The nanobody covers a surface made mostly of loops on the blue (type 1) copper domain-containing protein of Candidatus Nitrosocosmicus sp. SS. Leucine, isoleucine, valine and proline side chains lie there alongside exposed backbone groups and polar residues.

Target sequence: MIVGPIQNANSQSADTIANHAVVDNRGITNKVSNNSSVIEGVTVRIVPGATLLTDTAYNPNPIKIMRGQTVLWLNEDSGFHTVTSGGVNDPNSGILFDSGLTGPTMLSSKGKTFSYQFNVPGEFPYYCILHPGMVGTVTVT

Starting nanobody (VHH): QVQLQESGGGLVQAGGSLRLSCAVSGIISDVKIYYWYRQAPGKQRELVAIILLNGRTDYADSAKGRFTISRDNTKNTVYLQMDNLKPEDTAVYYCNAYAEGGQYWGQGTQVTVSS

Co-folded model of the target and the binder:
């Protein structure tokens, strides 16, 4: 099971088991057939009213996954949000993943999605750059 | 506690430029991010630009290439330089800051771009 950093949610995974997978604009593929390893995706929701919340704005939080799995964030709130790696004071904020303020992966309204495959074990904090009190963590084993 | 006061709005012809200022006071050391938002009549408030303490900036599509956010730490002031203005840039512009205790808003400054 293999996870790695990918900045573009529309990119396809590099092949096989030891790589990063990305979810394209068709959304999370829970299973990929044939000779590729299938790593089921998991969903984290940005809940309605998220701007008033902190560690419950992203649900579930933390999310525990195995390396190689892809997390899909679904914006269920009417407001604009991000999934930005790191924390508000982190000089490397957004370097690992960032849903961004532009482009097809921005979480600008209800129903928008952003995905990232995690190929490296660890703890990956993230936040909303527009509402930095909204925080979450992906735990990868 | 952070207080924000915008200035520099006004009437300008299309193609022109304005520089908005946001004077910041209060417990400024707690501020982590500054934002400019705008709200046109009958529309939802929308993000224009952000600047983080580490100097990172980012822009909404409508502002990219025409607007520049900057910060002068010695004057505790955040700026929005707006170039090549268009009538659709007409809005009330708001400064906003994220700090300890949440987000703080200024009162807004009107920008009107005539055709």
């Amino acid at each position: 099971m293999i996870v790695g950093p990918i900045q573009n949610a529309n990119s396809q995974s590099a092949d096989t088991i030891a790589n990063h997978a990305v979810v394209d604009n068709r959304g999370i593929t829970n299973k990929v057939s044939n000779n590729s390893s299938v790593i089921e995706g998991v969903t984290v929701r940005i809940v309605p009213g998220a701007t008033l919340l902190t560690d419950t704005a992203y649900n579930p939080n933390p999310i525990k996954i195995m390396r190689g799995q892809t997390v899909l964030w679904l914006n269920e709130d009417s407001g604009f949000h991000t999934v930005t790696s790191g924390g508000v004071n982190d000089p490397n904020s957004g370097i690992l993943f960032d849903s961004g303020l532009t482009g097809p992966t921005m979480l600008s309204s209800k129903g928008k999605t952003f995905s990232y495959q995690f190929n490296v074990p660890g703890e990956f904090p993230y936040y909303c750059i527009l509402h930095p009190g909204m925080v979450g963590t992906v735990t990868v084993t | 506690q952070v207080q924000l006061q915008e200035s520099g709005g006004g009437l300008v012809q299309a193609g022109g430029s304005l520089r908005l200022s946001c004077a910041v006071s209060g417990i400024i050391s707690d501020v982590k991010i500054y934002y400019w938002y705008r709200q046109a009549p009958g529309k939802q408030r929308e993000l224009v630009a952000i600047i983080l303490l580490n100097g990172r900036t980012d822009y909404a599509d409508s502002a990219k290439g025409r607007f520049t956010i900057s910060r002068d730490n010695t004057k505790n002031t955040v700026y929005l330089q707006m170039d090549n203005l268009k009538p659709e840039d007409t809005a009330v512009y708001y400064c906003n800051a994220y700090a300890e205790g949440g987000q703080y808003w200024g009162q807004g400054t009107q920008v009107t771009v005539s055709s």

Every binding verdict here comes from a prediction, as does every structure, and none is measured. Residues are numbered sequentially along each chain, not by an antibody scheme. Each round alters the parent sequence, meaning the best design so far.

## Round 1: Position 98

Problem: Is Tyr98Arg predicted to weaken or strengthen the binder's association with the target?

Solution: It weakens it greatly. Tyr98, in the binder's CDR3 loop, rests against target Pro132, whereas the arginine variant cannot be placed reliably on the target. An aromatic face suits a proline ring, and a flexible, charged side chain is probably a poor substitute.

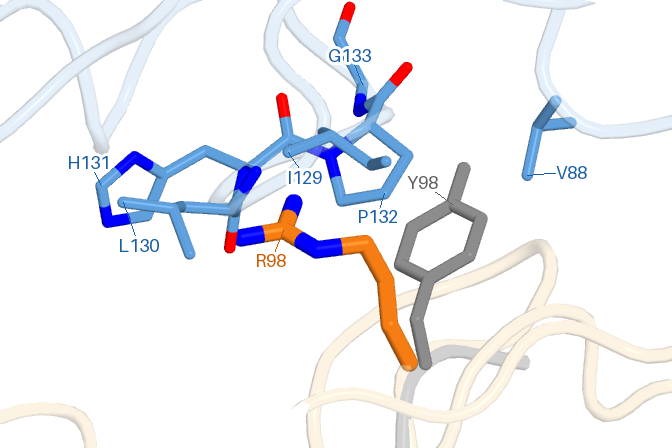
Tyr98Arg is overlaid on the parent's pose, with the old side chain gray, the new one orange, and target residues including Val88 and Pro132 blue. Only one of the repeated predictions is pictured each time, with dashes for its possible hydrogen bonds; only those that persist from model to model count as bonds in the text.

## Round 2: Position 56

Problem: Give a verdict on Arg56Val: is predicted binding tighter, looser or the same?

Solution: Much looser. Binder Arg56, in CDR2, forms a salt bridge with target Asp98 and a hydrogen bond to the backbone of target Ser93. Valine's short, nonpolar side chain can make neither, which may be why the variant has no convincing binding position.

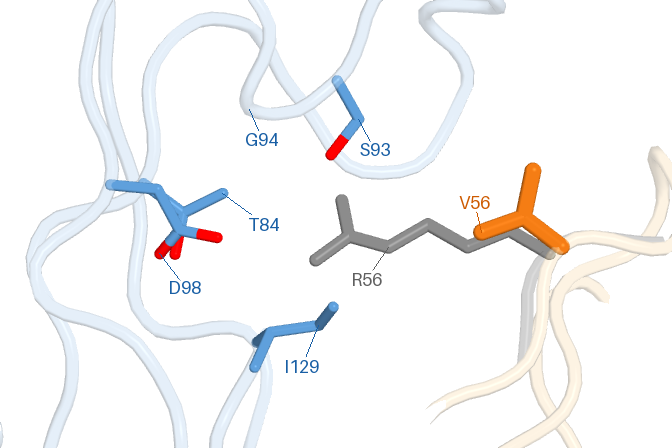
Arg56Val is shown near target Ser93, Gly94 and Asp98.

## Round 3: Positions 59 and 98

Problem: Up, down or flat: expected binding after Tyr59His + Tyr98Ser?

Solution: Far down. In the parent, CDR2 Tyr59 only grazes target Leu101 and Thr102, while binder Tyr98 lies against target Pro132. The variant's placement is uncertain. Losing the ring at 98 is a plausible cause given round 1, but neither replacement is tested alone.

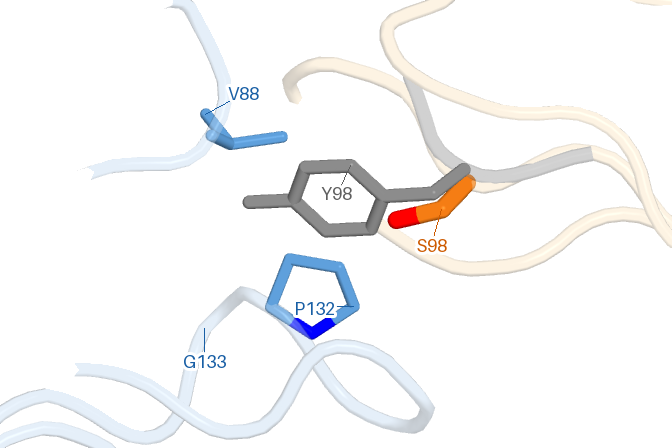
Tyr98Ser is overlaid on the parent's pose beside target Val88, Pro132 and Gly133.

## Round 4: Positions 35 and 50

Problem: Does Tyr35Ser + Ile50Ser weaken or strengthen the modelled association?

Solution: It weakens it sharply. CDR1 Tyr35 hydrogen-bonds to the backbone of target Ile129 and leans on target Leu130, while CDR2 Ile50 meets target Leu101 and Ile129. With two small serines, no dependable complex emerges. They probably leave this hydrophobic patch poorly covered, though their separate effects are unknown.

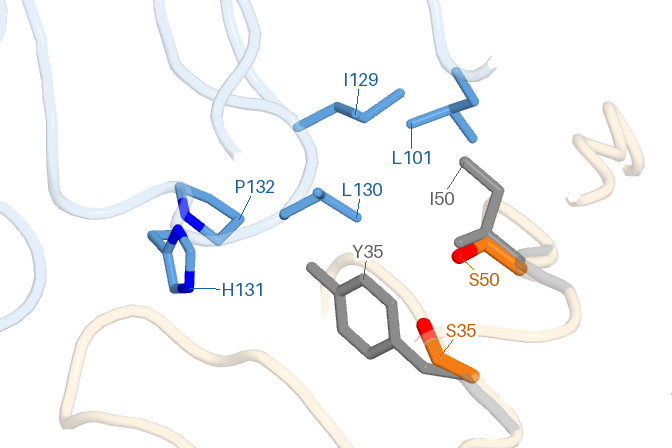
Tyr35Ser + Ile50Ser is overlaid on the parent's pose near target Leu101, Ile129 and Leu130.

## Round 5: Position 56

Problem: Is binding predicted to be tighter, looser or the same with Arg56Leu?

Solution: Far looser. Leucine is bulkier than valine but equally unable to reproduce arginine's bonds to target Ser93 and Asp98, and the binder's position is again unclear. Hydrophobic bulk apparently cannot stand in for charge and hydrogen bonding here.

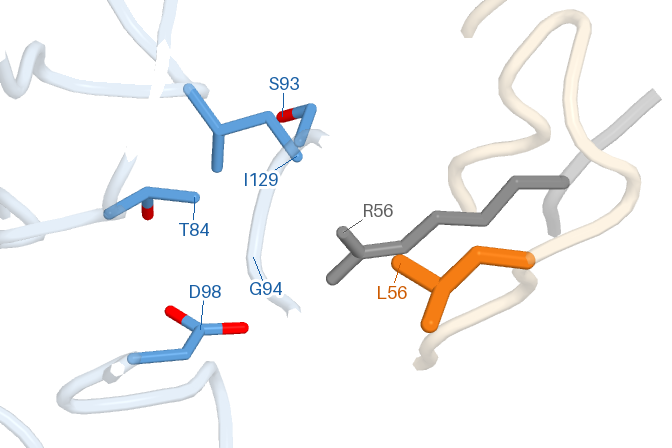
Arg56Leu is shown with target Ser93, Asp98 and Ile129.

## Round 6: Positions 35 and 56

Problem: Does computed binding go up, go down or stay flat after Tyr35Leu + Arg56Gly?

Solution: It goes down steeply. Leucine lacks the hydroxyl that binder Tyr35 offers to the target's Ile129 backbone, and glycine has no side chain to reach target Ser93 or Asp98. The variant has no trustworthy docked arrangement, and either loss or both could be responsible.

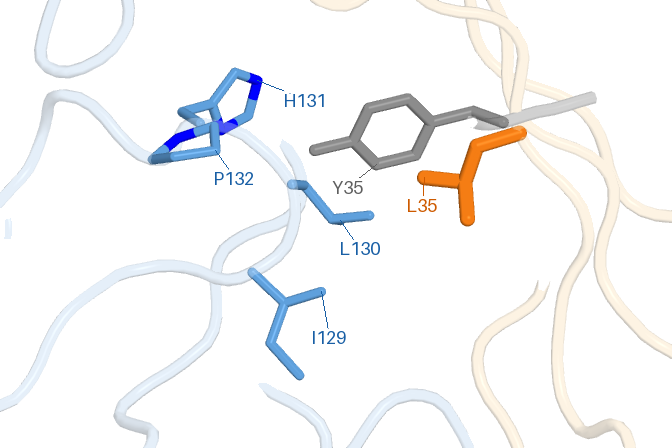
Tyr35Leu is shown beside target Ile129, Leu130, His131 and Pro132.

## Round 7: Position 98

Problem: Is Tyr98Lys expected to weaken or strengthen the association?

Solution: It weakens it greatly. The ring that covers target Pro132 is gone, and the new contacts cannot be assigned with confidence. Lysine, like arginine, is long and positively charged, so the site seems to need something more than reach, perhaps a flat face.

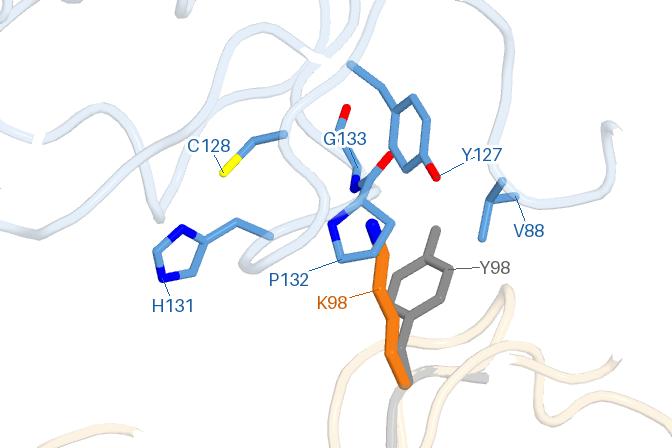
Tyr98Lys is overlaid on the parent's pose near target Val88, Tyr127 and Pro132.

## Round 8: Positions 58 and 103

Problem: Give a verdict on Asp58Asn + Gln103Arg: tighter, looser or the same predicted binding?

Solution: Much looser. In the parent, CDR2 Asp58 sits against target Leu101, and CDR3 Gln103 hydrogen-bonds to the backbone of target Leu130. The variant cannot be positioned reliably. Both replacements make the binder more positive, and arginine may disturb the backbone bond, but these possibilities cannot be separated.

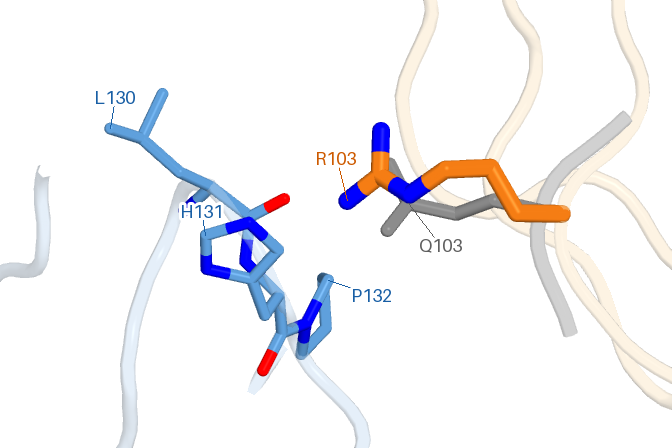
Gln103Arg is overlaid on the parent's pose beside target Leu130, His131 and Pro132.

## Round 9: Positions 32 and 56

Problem: Up, down or flat: modelled binding after Lys32His + Arg56Leu?

Solution: Down. The parent's CDR1 Lys32 contacts target Val88, and its Arg56 bonds to target Ser93 and Asp98. The fall is smaller than with Arg56Leu alone, hinting that His32 offsets some of the harm, but the complex is too uncertain to show how.

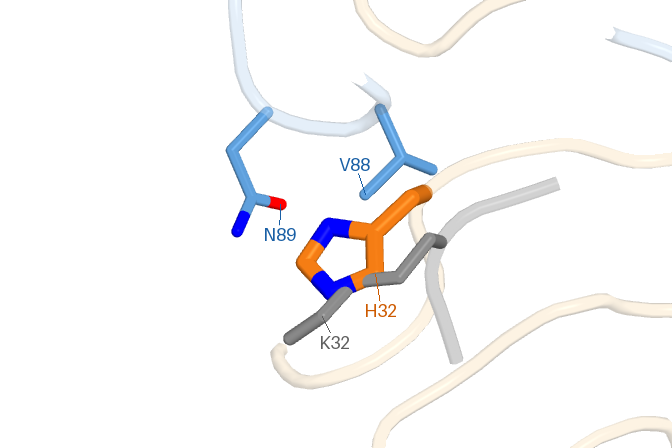
Lys32His is shown next to target Val88 and Asn89.

## Round 10: Position 33

Problem: Does Ile33Pro weaken or strengthen the predicted association?

Solution: It weakens it severely. CDR1 Ile33 nestles against target Val88 and Pro132, while the proline variant finds no well-defined fit. Proline reaches less far and restricts the backbone, so it may both remove hydrophobic contact and reshape the loop. The starting design is still the parent sequence.

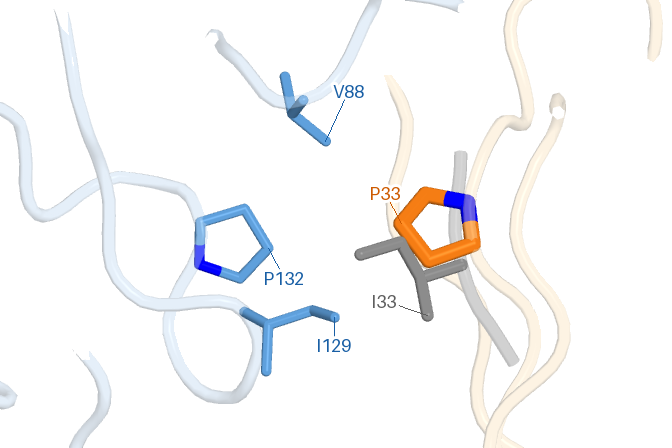
Ile33Pro is shown with target Val88, Ile129 and Pro132.

## Round 11: Position 100

Problem: Is computed binding tighter, looser or the same with Glu100Asp?

Solution: Tighter. Neither residue at this CDR3 position makes lasting contact with the target. Elsewhere, binder Lys32 gains a hydrogen bond to target Asn89, while binder Arg56 loses its bond to target Ser93 and framework Asp61 loses contact with target Thr102. The shorter side chain may adjust the loop, but the contacts do not clearly explain the gain. Glu100Asp joins the parent sequence.

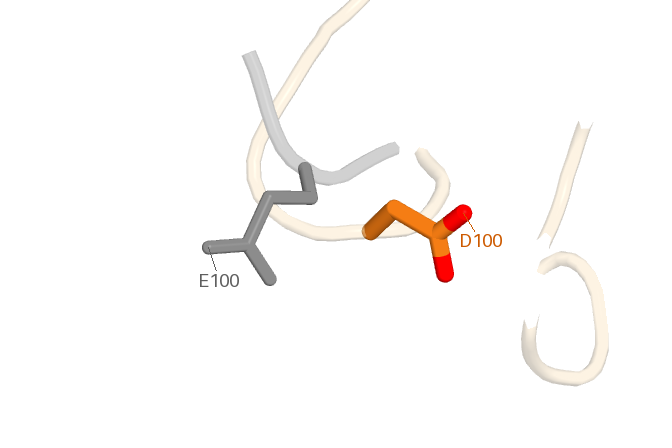
Glu100Asp is shown with no target residue close enough to be drawn.

## Round 12: Positions 56 and 98

Problem: Is expected binding up, down or flat after Arg56His + Tyr98Met?

Solution: Far down. In this parent, binder Arg56 pairs with target Asp98, and binder Tyr98 touches target Val88 and Pro132. The variant's binding geometry is unresolved. Histidine is shorter than arginine and mostly neutral, and methionine has no ring, so either could contribute. The parent sequence is kept.

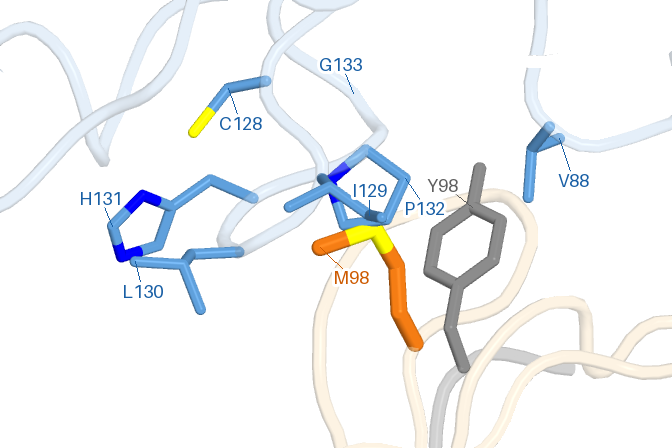
Tyr98Met is overlaid on the parent's pose near target Val88, His131 and Pro132.

## Round 13: Position 32

Problem: Is Lys32Asp predicted to weaken or strengthen the association?

Solution: It strengthens it. Binder Lys32 lies against target Val88 and hydrogen-bonds to target Asn89, whereas aspartate keeps only a bond to Asn89. An asparagine amide can both donate and accept hydrogen bonds, so it can partner either residue. Lysine appears dispensable, although these contacts do not account for the improvement. Lys32Asp is carried forward with Glu100Asp.

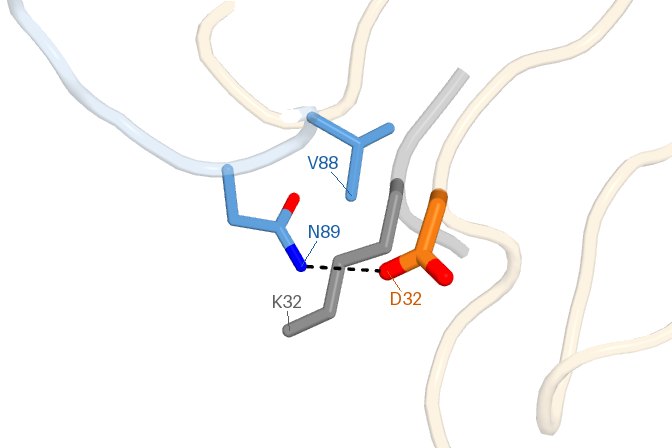
Lys32Asp is shown beside target Val88 and Asn89.

## Round 14: Position 33

Problem: Give a verdict on Ile33Asp: is modelled binding tighter, looser or the same?

Solution: Far looser. Binder Ile33 presses against target Val88, and with aspartate there the binder has no credible placement. Burying a charge against valine is likely to be costly. Together with the proline result, this suggests that isoleucine's hydrophobic shape matters. Ile33 stays.

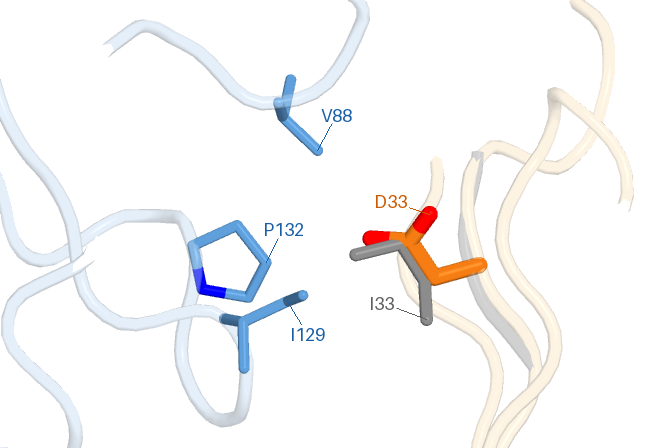
Ile33Asp is overlaid on the parent's pose near target Val88, Ile129 and Pro132.

## Round 15: Positions 32 and 54

Problem: Up, down or flat: predicted binding after Asp32Ala + Asn54Tyr?

Solution: Up. Binder Ala32 gives up the hydrogen bond to target Asn89 and only brushes that residue and Val88. In CDR2, Asn54 has no consistent partner on the target, but Tyr54 settles against target Asp90 and Pro91. The new ring contact plausibly outweighs the lost bond, though neither replacement is isolated. Both enter the parent sequence.

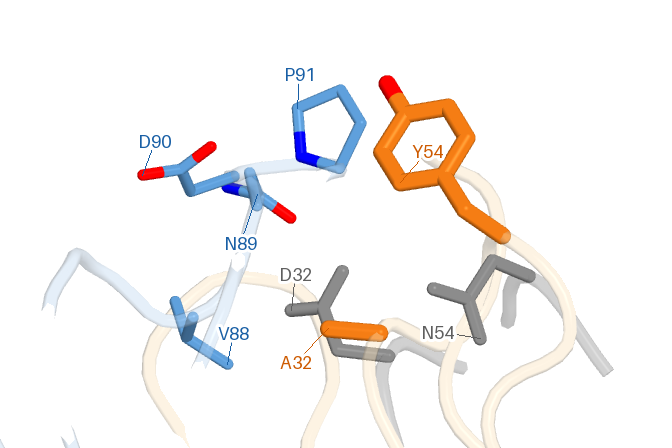
Asp32Ala + Asn54Tyr is shown with target Val88, Asn89, Asp90 and Pro91.

## Round 16: Position 35

Problem: Does Tyr35Val weaken or strengthen the computed association?

Solution: It weakens it greatly. Valine loses tyrosine's hydrogen bond to the target's Ile129 backbone and scarcely reaches target Leu130. Binder Ile33 picks up a contact with target Ile129, evidently too little to compensate. Tyrosine's length and hydroxyl probably both matter, consistent with the paired serine and leucine variants. Tyr35 is retained.

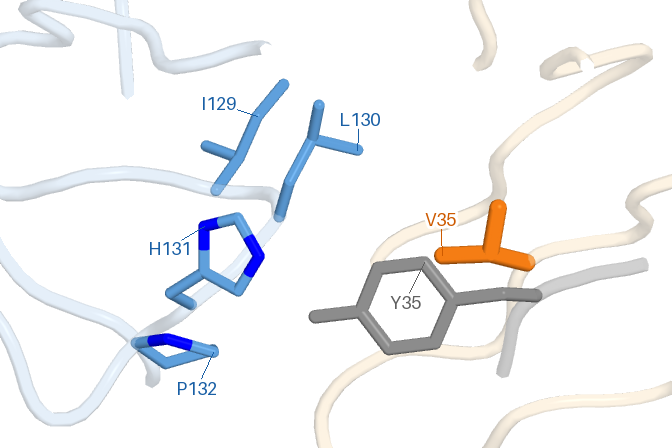
Tyr35Val is shown beside target Ile129, Leu130, His131 and Pro132.

## The resulting design

The best design overall comes from round 15. Relative to the start it carries Lys32Ala + Asn54Tyr + Glu100Asp, and its predicted binding is far better. Its interface is modelled with confidence and includes the contacts lost in round 11, between binder Arg56 and target Ser93 and between binder Asp61 and target Thr102.

Final sequence: QVQLQESGGGLVQAGGSLRLSCAVSGIISDVAIYYWYRQAPGKQRELVAIILLYGRTDYADSAKGRFTISRDNTKNTVYLQMDNLKPEDTAVYYCNAYADGGQYWGQGTQVTVSS

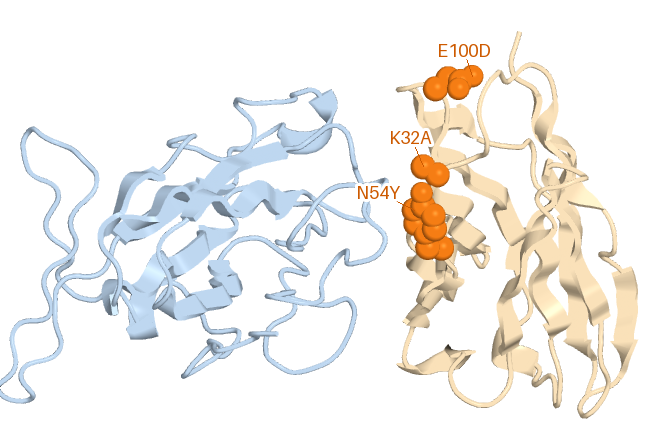
The whole final complex shows the target in pale blue and the binder in pale orange, with side chains that differ from the start as orange spheres.

## What this target wants from a binder

The predictions favor hydrophobic cover for target Val88, Leu101, Ile129, Leu130 and Pro132, secured by well-placed polar bonds. Single replacements give the clearest case for four binder residues. Ile33 supplies a branched hydrophobic side chain at target Val88, and Tyr35 supplies a ring at target Leu130 and a hydroxyl for the Ile129 backbone. Arg56 brings a long, positive side chain to target Asp98, and Tyr98 lays an aromatic face on target Pro132.

Binder Leu47, Ile50, Leu52, Asp58, Asp61 and Gln103 also line the interface and are reasonable to keep, although none is tested alone. The room for predicted gains lies at the edges, with aspartate at 100, aspartate in place of lysine at 32 or, better still, alanine at 32 together with a tyrosine at 54 that reaches target Asp90 and Pro91.

The predictions argue against proline or aspartate at binder position 33, smaller side chains at 35, uncharged ones at 56, and giving up the ring at 98, whether for arginine or lysine alone or within the paired variants tried.